# Tuning a nanobody against a universal stress protein

The target is a bacterial universal stress protein, from a family that helps cells cope with harsh conditions. The binding site lies mostly on helices, where charged side chains surround a patch of leucines and alanines.

Target sequence: MYHRILVAVENSEADRAILAHVARLAKLTGAELLLVHVADGWAARHFDELKLRESEEMKADRAYLEELRRDLTSQGFTVEARLALGDPATELIKAAADQHADLIAMSTHGHRFISDVLHGATADRVRHLVKIPVLLLRAQ

The binder is a 113-residue nanobody, starting from: DVQLQASGGGSVQAGGSLRLSCVASQNIFSAVNIGWYRQVPGSQRERVALILGDYVFYAGSVEGRFTISRDNAKNSIYLQMNNLKPEDSAVYYCRALMRRVYWGQGTQVTVSS

Predicted structure:
Amino acid sequence: MYHRILVAVENSEADRAILAHVARLAKLTGAELLLVHVADGWAARHFDELKLRESEEMKADRAYLEELRRDLTSQGFTVEARLALGDPATELIKAAADQHADLIAMSTHGHRFISDVLHGATADRVRHLVKIPVLLLRAQ
Amino acid sequence: DVQLQASGGGSVQAGGSLRLSCVASQNIFSAVNIGWYRQVPGSQRERVALILGDYVFYAGSVEGRFTISRDNAKNSIYLQMNNLKPEDSAVYYCRALMRRVYWGQGTQVTVSS
């Protein structure tokens, strides 16, 4: 069954449902967890090229990820967390390959707002480009 | 900002019970997780109970004796503490993880032998 699950986190309340679901799945399967948030934007896309310093937003993203990692580790899971920089779909696919994930779990949203359409586009790109299973969970 | 107000602490004899309450200034059922922590002076805060979606986690030292619950309509979480022991004496804090961590101010629980 699954051994290493990549969980795409949004650093928002949408994470509640996917984290609860994946925690149950990991408990049943014994899978390890890799939490990935992709920071996007001009600074994130050019971070290494321009040798930029971390923004306050990136620091907040790292702190949130670390809190999730600590919470899940204290509950008995084997968990790693990673902040990736760049295009969400590209970075999630890359992380899944690099870390040998056998499942990608992602949140999805409704279609009534432009931000929801952009989140769906990421899921569509990941789903079309990877050969491993993709679990999509509607955010509550 | 979310504000958390903890109450219900006090002094009890060993074997007794207390019920802690934590009221939030706004809706906390959207939080990624919510729970109770405790701290004895000179030590780190330790997790007592945590709710993540439908999943509830307890520290081993309190499992079977403590029960966390929530009332979403009242923006509240509770900790029912039964069969209290002197080692349960601590300041108890409620905590919510949203985009950042929010802590309550704490409520003192003292258990005498």

Residues are numbered sequentially along each chain, without an antibody numbering scheme. Every structure and binding effect here is a computational prediction, and nothing is measured. Mutations are always in the binder, and each design is compared with the reference, the best one so far.

1. Does A31R+Y55F+F57Y improve predicted binding? In CDR1, Ala31 grazes the target's Arg16. In CDR2, Tyr55 rests on the target's Ala23 and Arg24, and Phe57 on its Gln75 and Phe77. No, predicted binding is far worse, and the binder finds no reliable placement. A new arginine near Arg16 could be repelled, but the three mutations can't be judged separately.

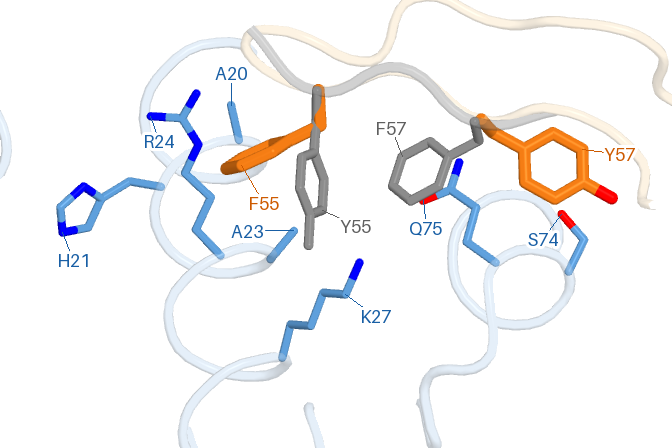
Y55F and F57Y, laid onto the reference pose near target Ala23, Arg24 and Gln75, with old side chains gray, new ones orange and target residues blue. Dashes in these pictures mark polar contacts in a single prediction; the text counts only contacts that most of the models share.

2. Does F29V raise, lower or preserve predicted binding? Phe29, in CDR1, hydrogen-bonds to the target's Arg16 through its backbone. The mutation roughly preserves it. Valine keeps that bond, which needs no particular side chain. The binder's Arg99 loses its salt bridge to the target's Asp61 at no evident cost.

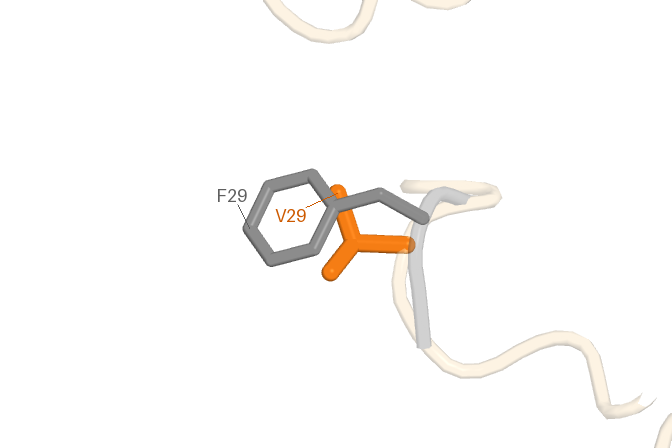
F29V, with no target residue close enough to draw.

3. Is S30H+N33R+L97Y an improvement? In CDR1, Ser30 and Asn33 hydrogen-bond to the target's Glu13 and Asp71, respectively, while CDR3's Leu97 lies against its Tyr64, Glu67 and Leu68. No, it is a large predicted regression, with no trustworthy pose. All three side chains grow, so crowding is plausible.

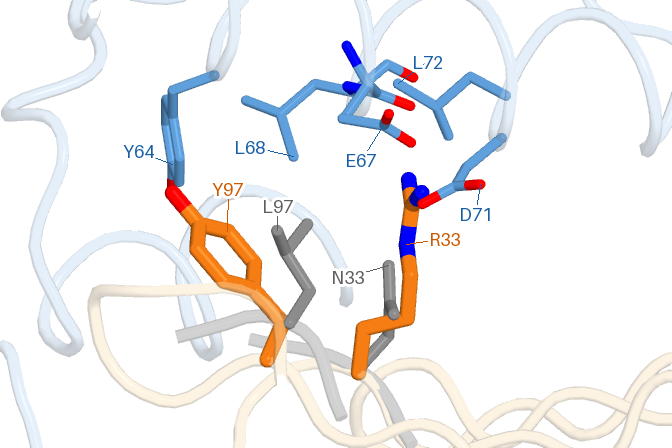
L97Y and N33R, laid onto the reference pose beside target Tyr64, Leu68 and Asp71.

4. What would you expect from F29I+R99W? Phe29 has its backbone bond to the target's Arg16, and Arg99, in CDR3, pairs with the target's Asp61. Expect much weaker binding, with the binder's position left uncertain. Design 2 tolerates a similar change at 29, so suspicion falls on the bulky tryptophan, though it is never tested alone.

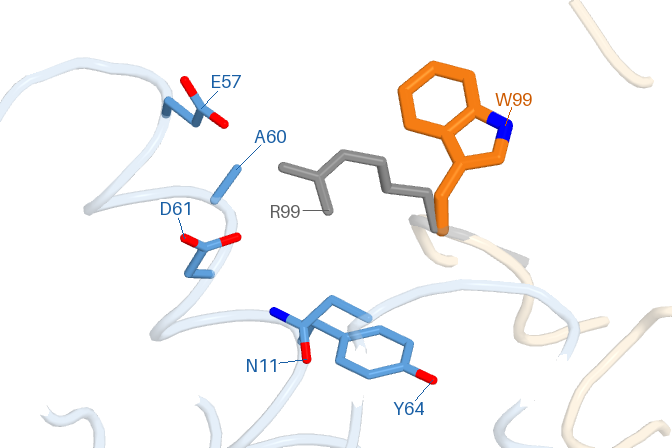
R99W near target Asn11, Asp61 and Tyr64.

5. Is F29H, another swap at the residue whose backbone holds the target's Arg16, predicted to bind more strongly than the reference? No, about equally. Histidine keeps the bond just as valine does, suggesting that this side chain contributes little.

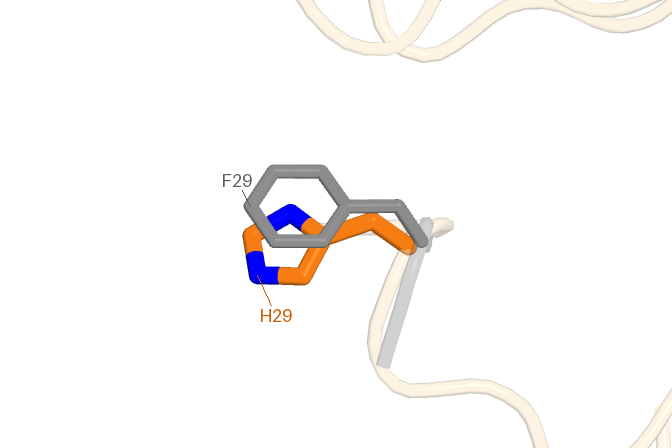
F29H, with no target residue within drawing range.

6. Does S30R+R99G help? It replaces the serine bonded to the target's Glu13 and the arginine paired with its Asp61. No, predicted binding is far worse, and no dependable pose emerges. Arginine might seem a natural partner for Glu13, but it also brings bulk and positive charge near the target's Arg16. Either mutation could be responsible.

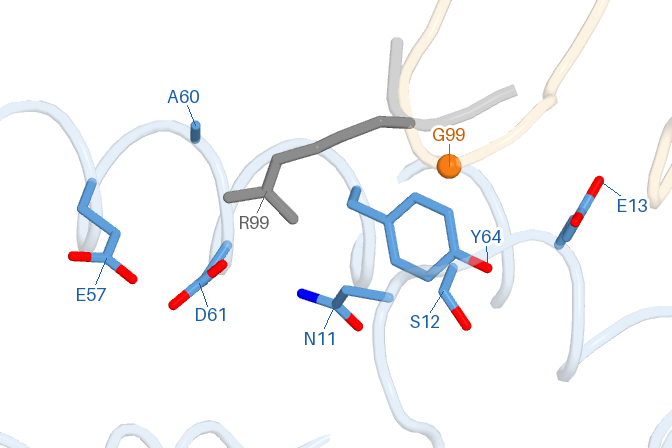
R99G near target Asn11, Asp61 and Tyr64.

7. Does S30A, which removes the hydroxyl bonded to the target's Glu13, raise, lower or preserve predicted binding? It more or less preserves it. Alanine only brushes the target's Glu13 and Arg16, so the hydrogen bond appears dispensable, perhaps because water can satisfy the glutamate equally well.

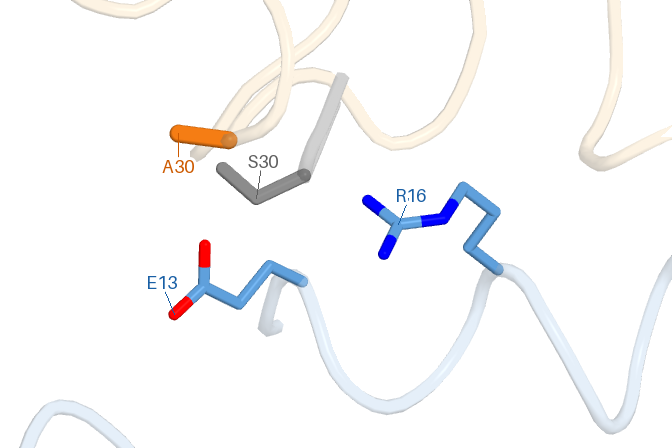
S30A beside target Glu13 and Arg16.

8. Is N33S, which shortens the residue hydrogen-bonded to the target's Asp71, an improvement? Yes, a large predicted improvement, and it becomes the reference. Serine keeps the bond. The binder's Val32 now reaches the target's Leu68, and its Leu52 trades the target's Leu19 for Asp71 and Leu72, while framework Arg47 loses its hydrogen bonds to the target's Ser74. The shorter side chain probably lets its greasy neighbors settle closer to the helix.

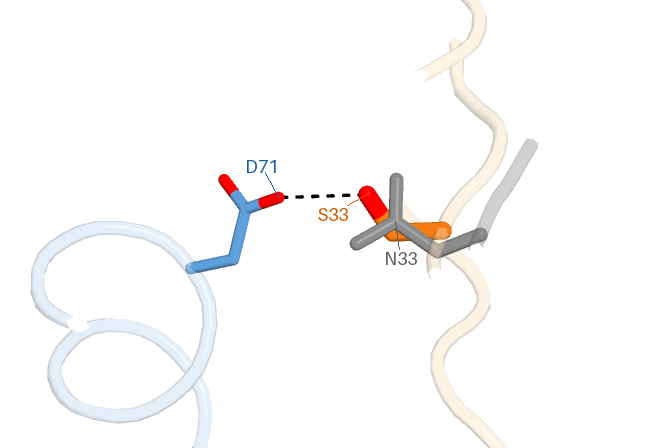
N33S beside target Asp71.

9. What would you expect from V32I+V56I+L97V? Val32 now touches the target's Asp15 and Leu68, CDR2's Val56 skims its Gln75, and Leu97 sits on its Tyr64, Glu67 and Leu68. Expect far weaker binding, with no convincing placement. These swaps are chemically mild, but adding a carbon at 32 or removing one at 97 could upset a snug fit.

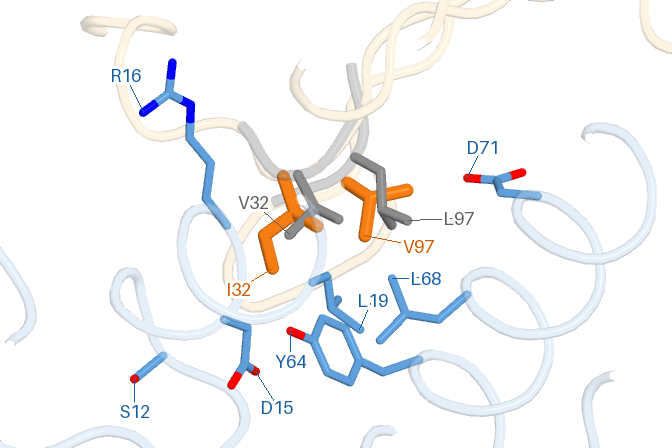
V32I and L97V among target Asp15, Leu19, Tyr64 and Leu68.

10. Is V32W, a big ring in place of the valine against the target's Asp15 and Leu68, a stronger binder? No, it is predicted to be much weaker. Tryptophan reaches the target's Leu19, Ala20, Leu68 and Leu72, but the binder's Leu50, Leu52 and Tyr55 lose touch with Asp71, Leu72 and Ala23, respectively. The ring seems to win its contacts by displacing CDR2.

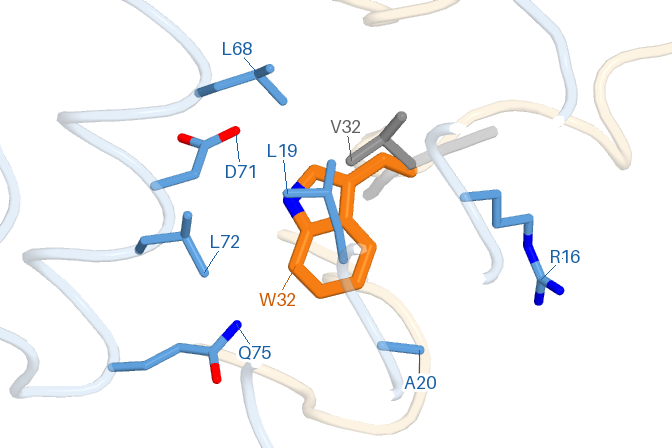
V32W among target Leu19, Ala20, Leu68 and Leu72.

11. Does S30G, which strips away the side chain now resting on the target's Glu13, improve predicted binding? No, it stays about the same. Glycine makes only glancing contact with the target's Glu13 and Arg16. As with alanine, a smaller residue seems to cost little here.

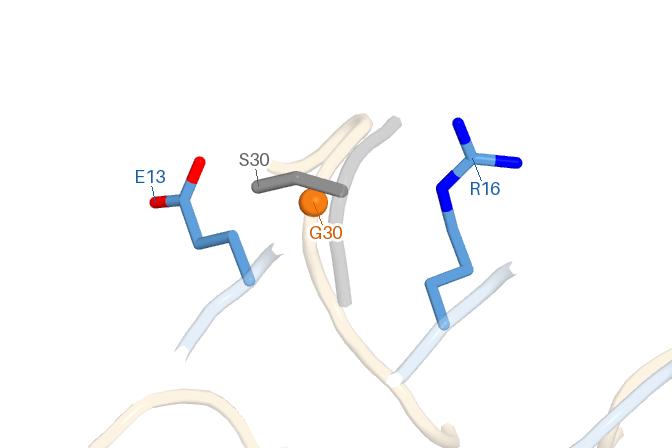
S30G beside target Glu13 and Arg16.

12. Does G53L+F57M+M98L raise, lower or preserve predicted binding? In CDR2, Gly53 hardly reaches the target's Ala20 and Phe57 leans on its Ser74, while CDR3's Met98 grazes its Tyr64. The trio raises it and becomes the reference. Leu53 covers the target's Arg16, Leu19 and Ala20 and bonds to Arg16 through its backbone. Met57 touches Ser74 and Gln75, while Leu98 stays peripheral. Arg16 also gains a salt bridge from the binder's Asp54 and swaps the backbone bond from Phe29 for one from Ala31. Filling the space at 53 is a likely contributor, though this design doesn't isolate it.

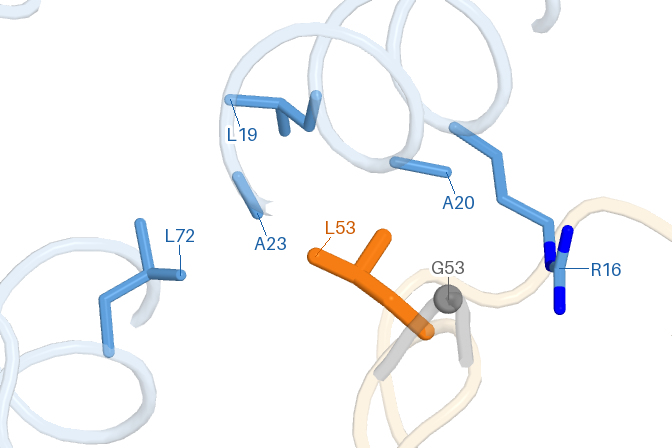
G53L beside target Arg16, Leu19 and Ala20.

13. Is L53D, which puts a charge where leucine covers the target's Arg16, Leu19 and Ala20, an improvement? No, it is a predicted regression. Aspartate forms a salt bridge with Arg16 but gives up Leu19 and Ala20, and the binder's Val32 comes off the target's Leu19 and Leu68. The ion pair apparently can't repay the lost hydrophobic contact.

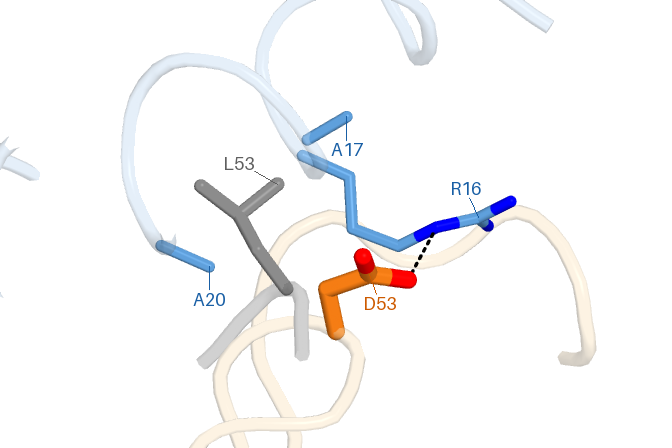
L53D near target Arg16, Ala17 and Ala20, with the reference laid onto the new pose.

14. What would you expect from L98V, at a residue that only skims the target's Tyr64? Expect roughly unchanged binding. Valine has no consistent target contact, which fits a position on the rim. The binder's Arg99 picks up a salt bridge to the target's Glu13 without apparent benefit.

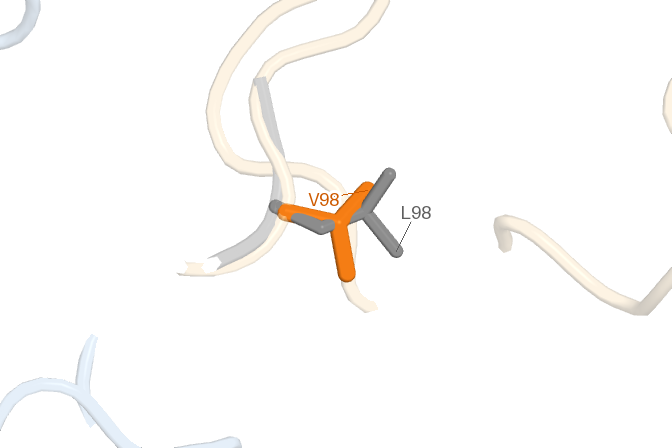
L98V, with no target residue near enough to show.

15. Is L53Y, an aromatic replacement for the leucine on the target's Arg16, Leu19 and Ala20, a stronger binder? No, it is predicted to be far weaker. Tyrosine lies along Arg16, Ala17 and Ala20 but misses Leu19, and the binder's Val32 again loses the target's Leu19 and Leu68. Leucine's shape seems to matter for seating both loops.

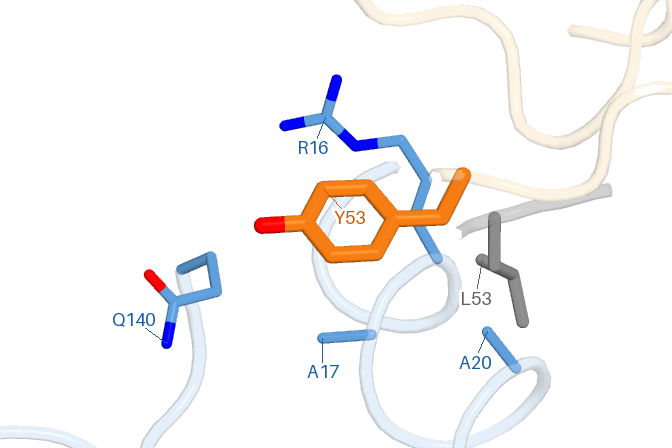
L53Y near target Arg16, Ala17 and Ala20, with the reference laid onto the new pose.

16. Does V32H+L53W+R95N help? Val32 touches the target's Arg16, Leu19 and Leu68, Leu53 covers its Arg16, Leu19 and Ala20, and CDR3's Arg95 forms salt bridges with its Glu67 and Asp71. No, predicted binding is far worse. His32 hydrogen-bonds to the target's Tyr64 and Ser12 backbone, and Trp53 extends to its Leu72. However, Asn95 scarcely reaches Glu67, and the binder's Asp54 loses its pairing with Arg16. Lost salt bridges and oversized rings could both contribute.

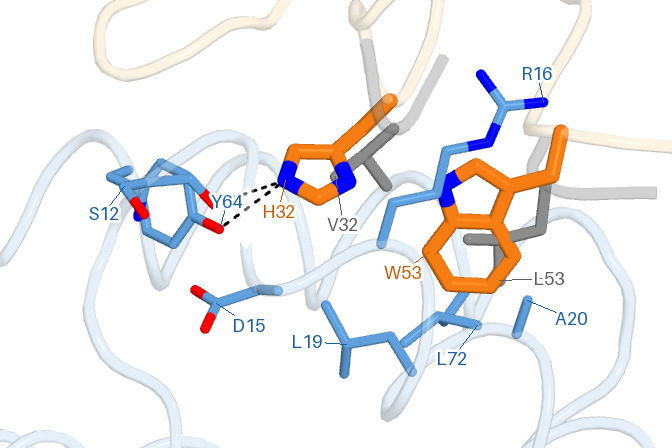
V32H and L53W among target Ser12, Arg16, Leu19, Tyr64 and Leu72.

17. Does Y55W+R99G raise, lower or preserve predicted binding? Tyr55 now rests on the target's Lys27, Gln75 and Phe77, and Arg99 on its Asn11. The pair raises it and becomes the reference. Trp55 keeps tyrosine's partners and adds Ala23. Gly99 makes only light contact, while the binder's Leu98 reaches the target's Glu13 and its Val101 reaches Ala63 and Tyr64. A broader ring and a closer-fitting CDR3 may both help. R99G also appears in design 6, which hints that S30R is the problem there, although the surrounding sequence differs.

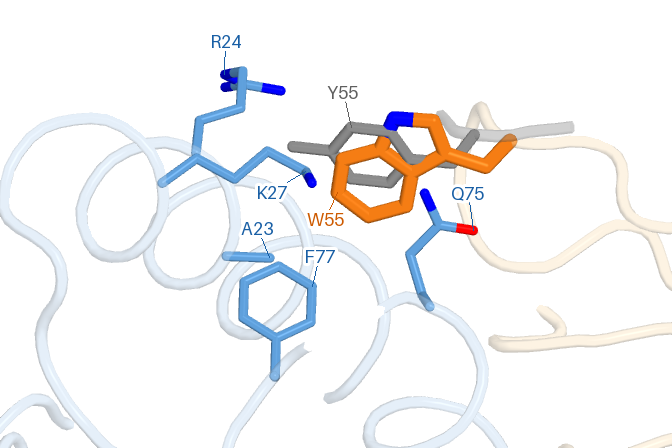
Y55W beside target Ala23, Lys27, Gln75 and Phe77.

18. Is L98I, which reshapes the leucine now against the target's Glu13, an improvement? No, predicted binding is neither better nor worse. Isoleucine just brushes the target's Glu13 and Tyr64, and the binder's Leu53 loosens against Arg16. Position 98 again looks forgiving.

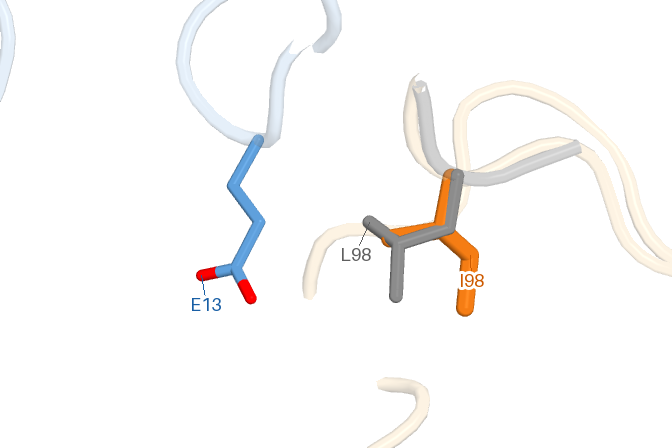
L98I beside target Glu13.

The best overall is design 17, which carries N33S+G53L+Y55W+F57M+M98L+R99G. It is predicted to bind far better than the start, with a confidently modelled interface.

Final sequence: DVQLQASGGGSVQAGGSLRLSCVASQNIFSAVSIGWYRQVPGSQRERVALILLDWVMYAGSVEGRFTISRDNAKNSIYLQMNNLKPEDSAVYYCRALLGRVYWGQGTQVTVSS

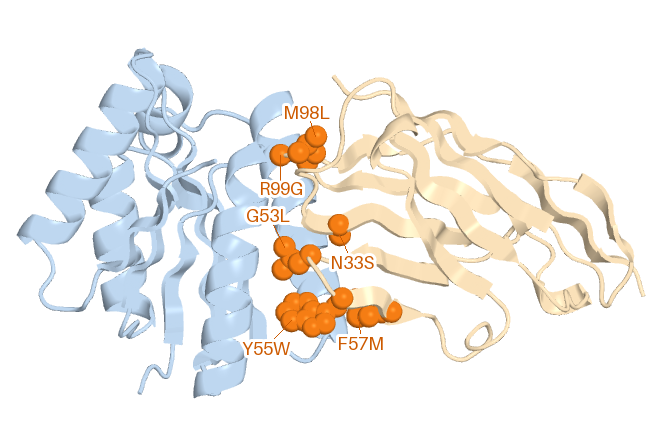
The final complex, with the target pale blue, the binder pale orange and side chains that differ from the start as orange spheres.

So what does this target want? The predictions favor modestly sized aliphatic side chains over its hydrophobic patch: binder Val32 and Leu53 around the target's Leu19, Leu52 on Leu72, and Leu97 on Tyr64 and Leu68. Beside them, a short serine at 33 bonds to the target's Asp71, the clearest gain from any single mutation.

Around that core, the favored design pairs binder Arg95 with the target's Glu67 and Asp71, Arg47 with Asp71, and Asp54 with Arg16, although none is tested alone. A large ring fits at 55, against the target's Ala23, Lys27 and Phe77, in combination with glycine at 99. Positions 29, 30 and 98 tolerate the single swaps tried but gain nothing from them.

The predictions disfavor rings at 32 and 53, and a charge at 53 even when it forms a salt bridge. On this surface, a new contact seems to be worth little if it unseats the residues next to it.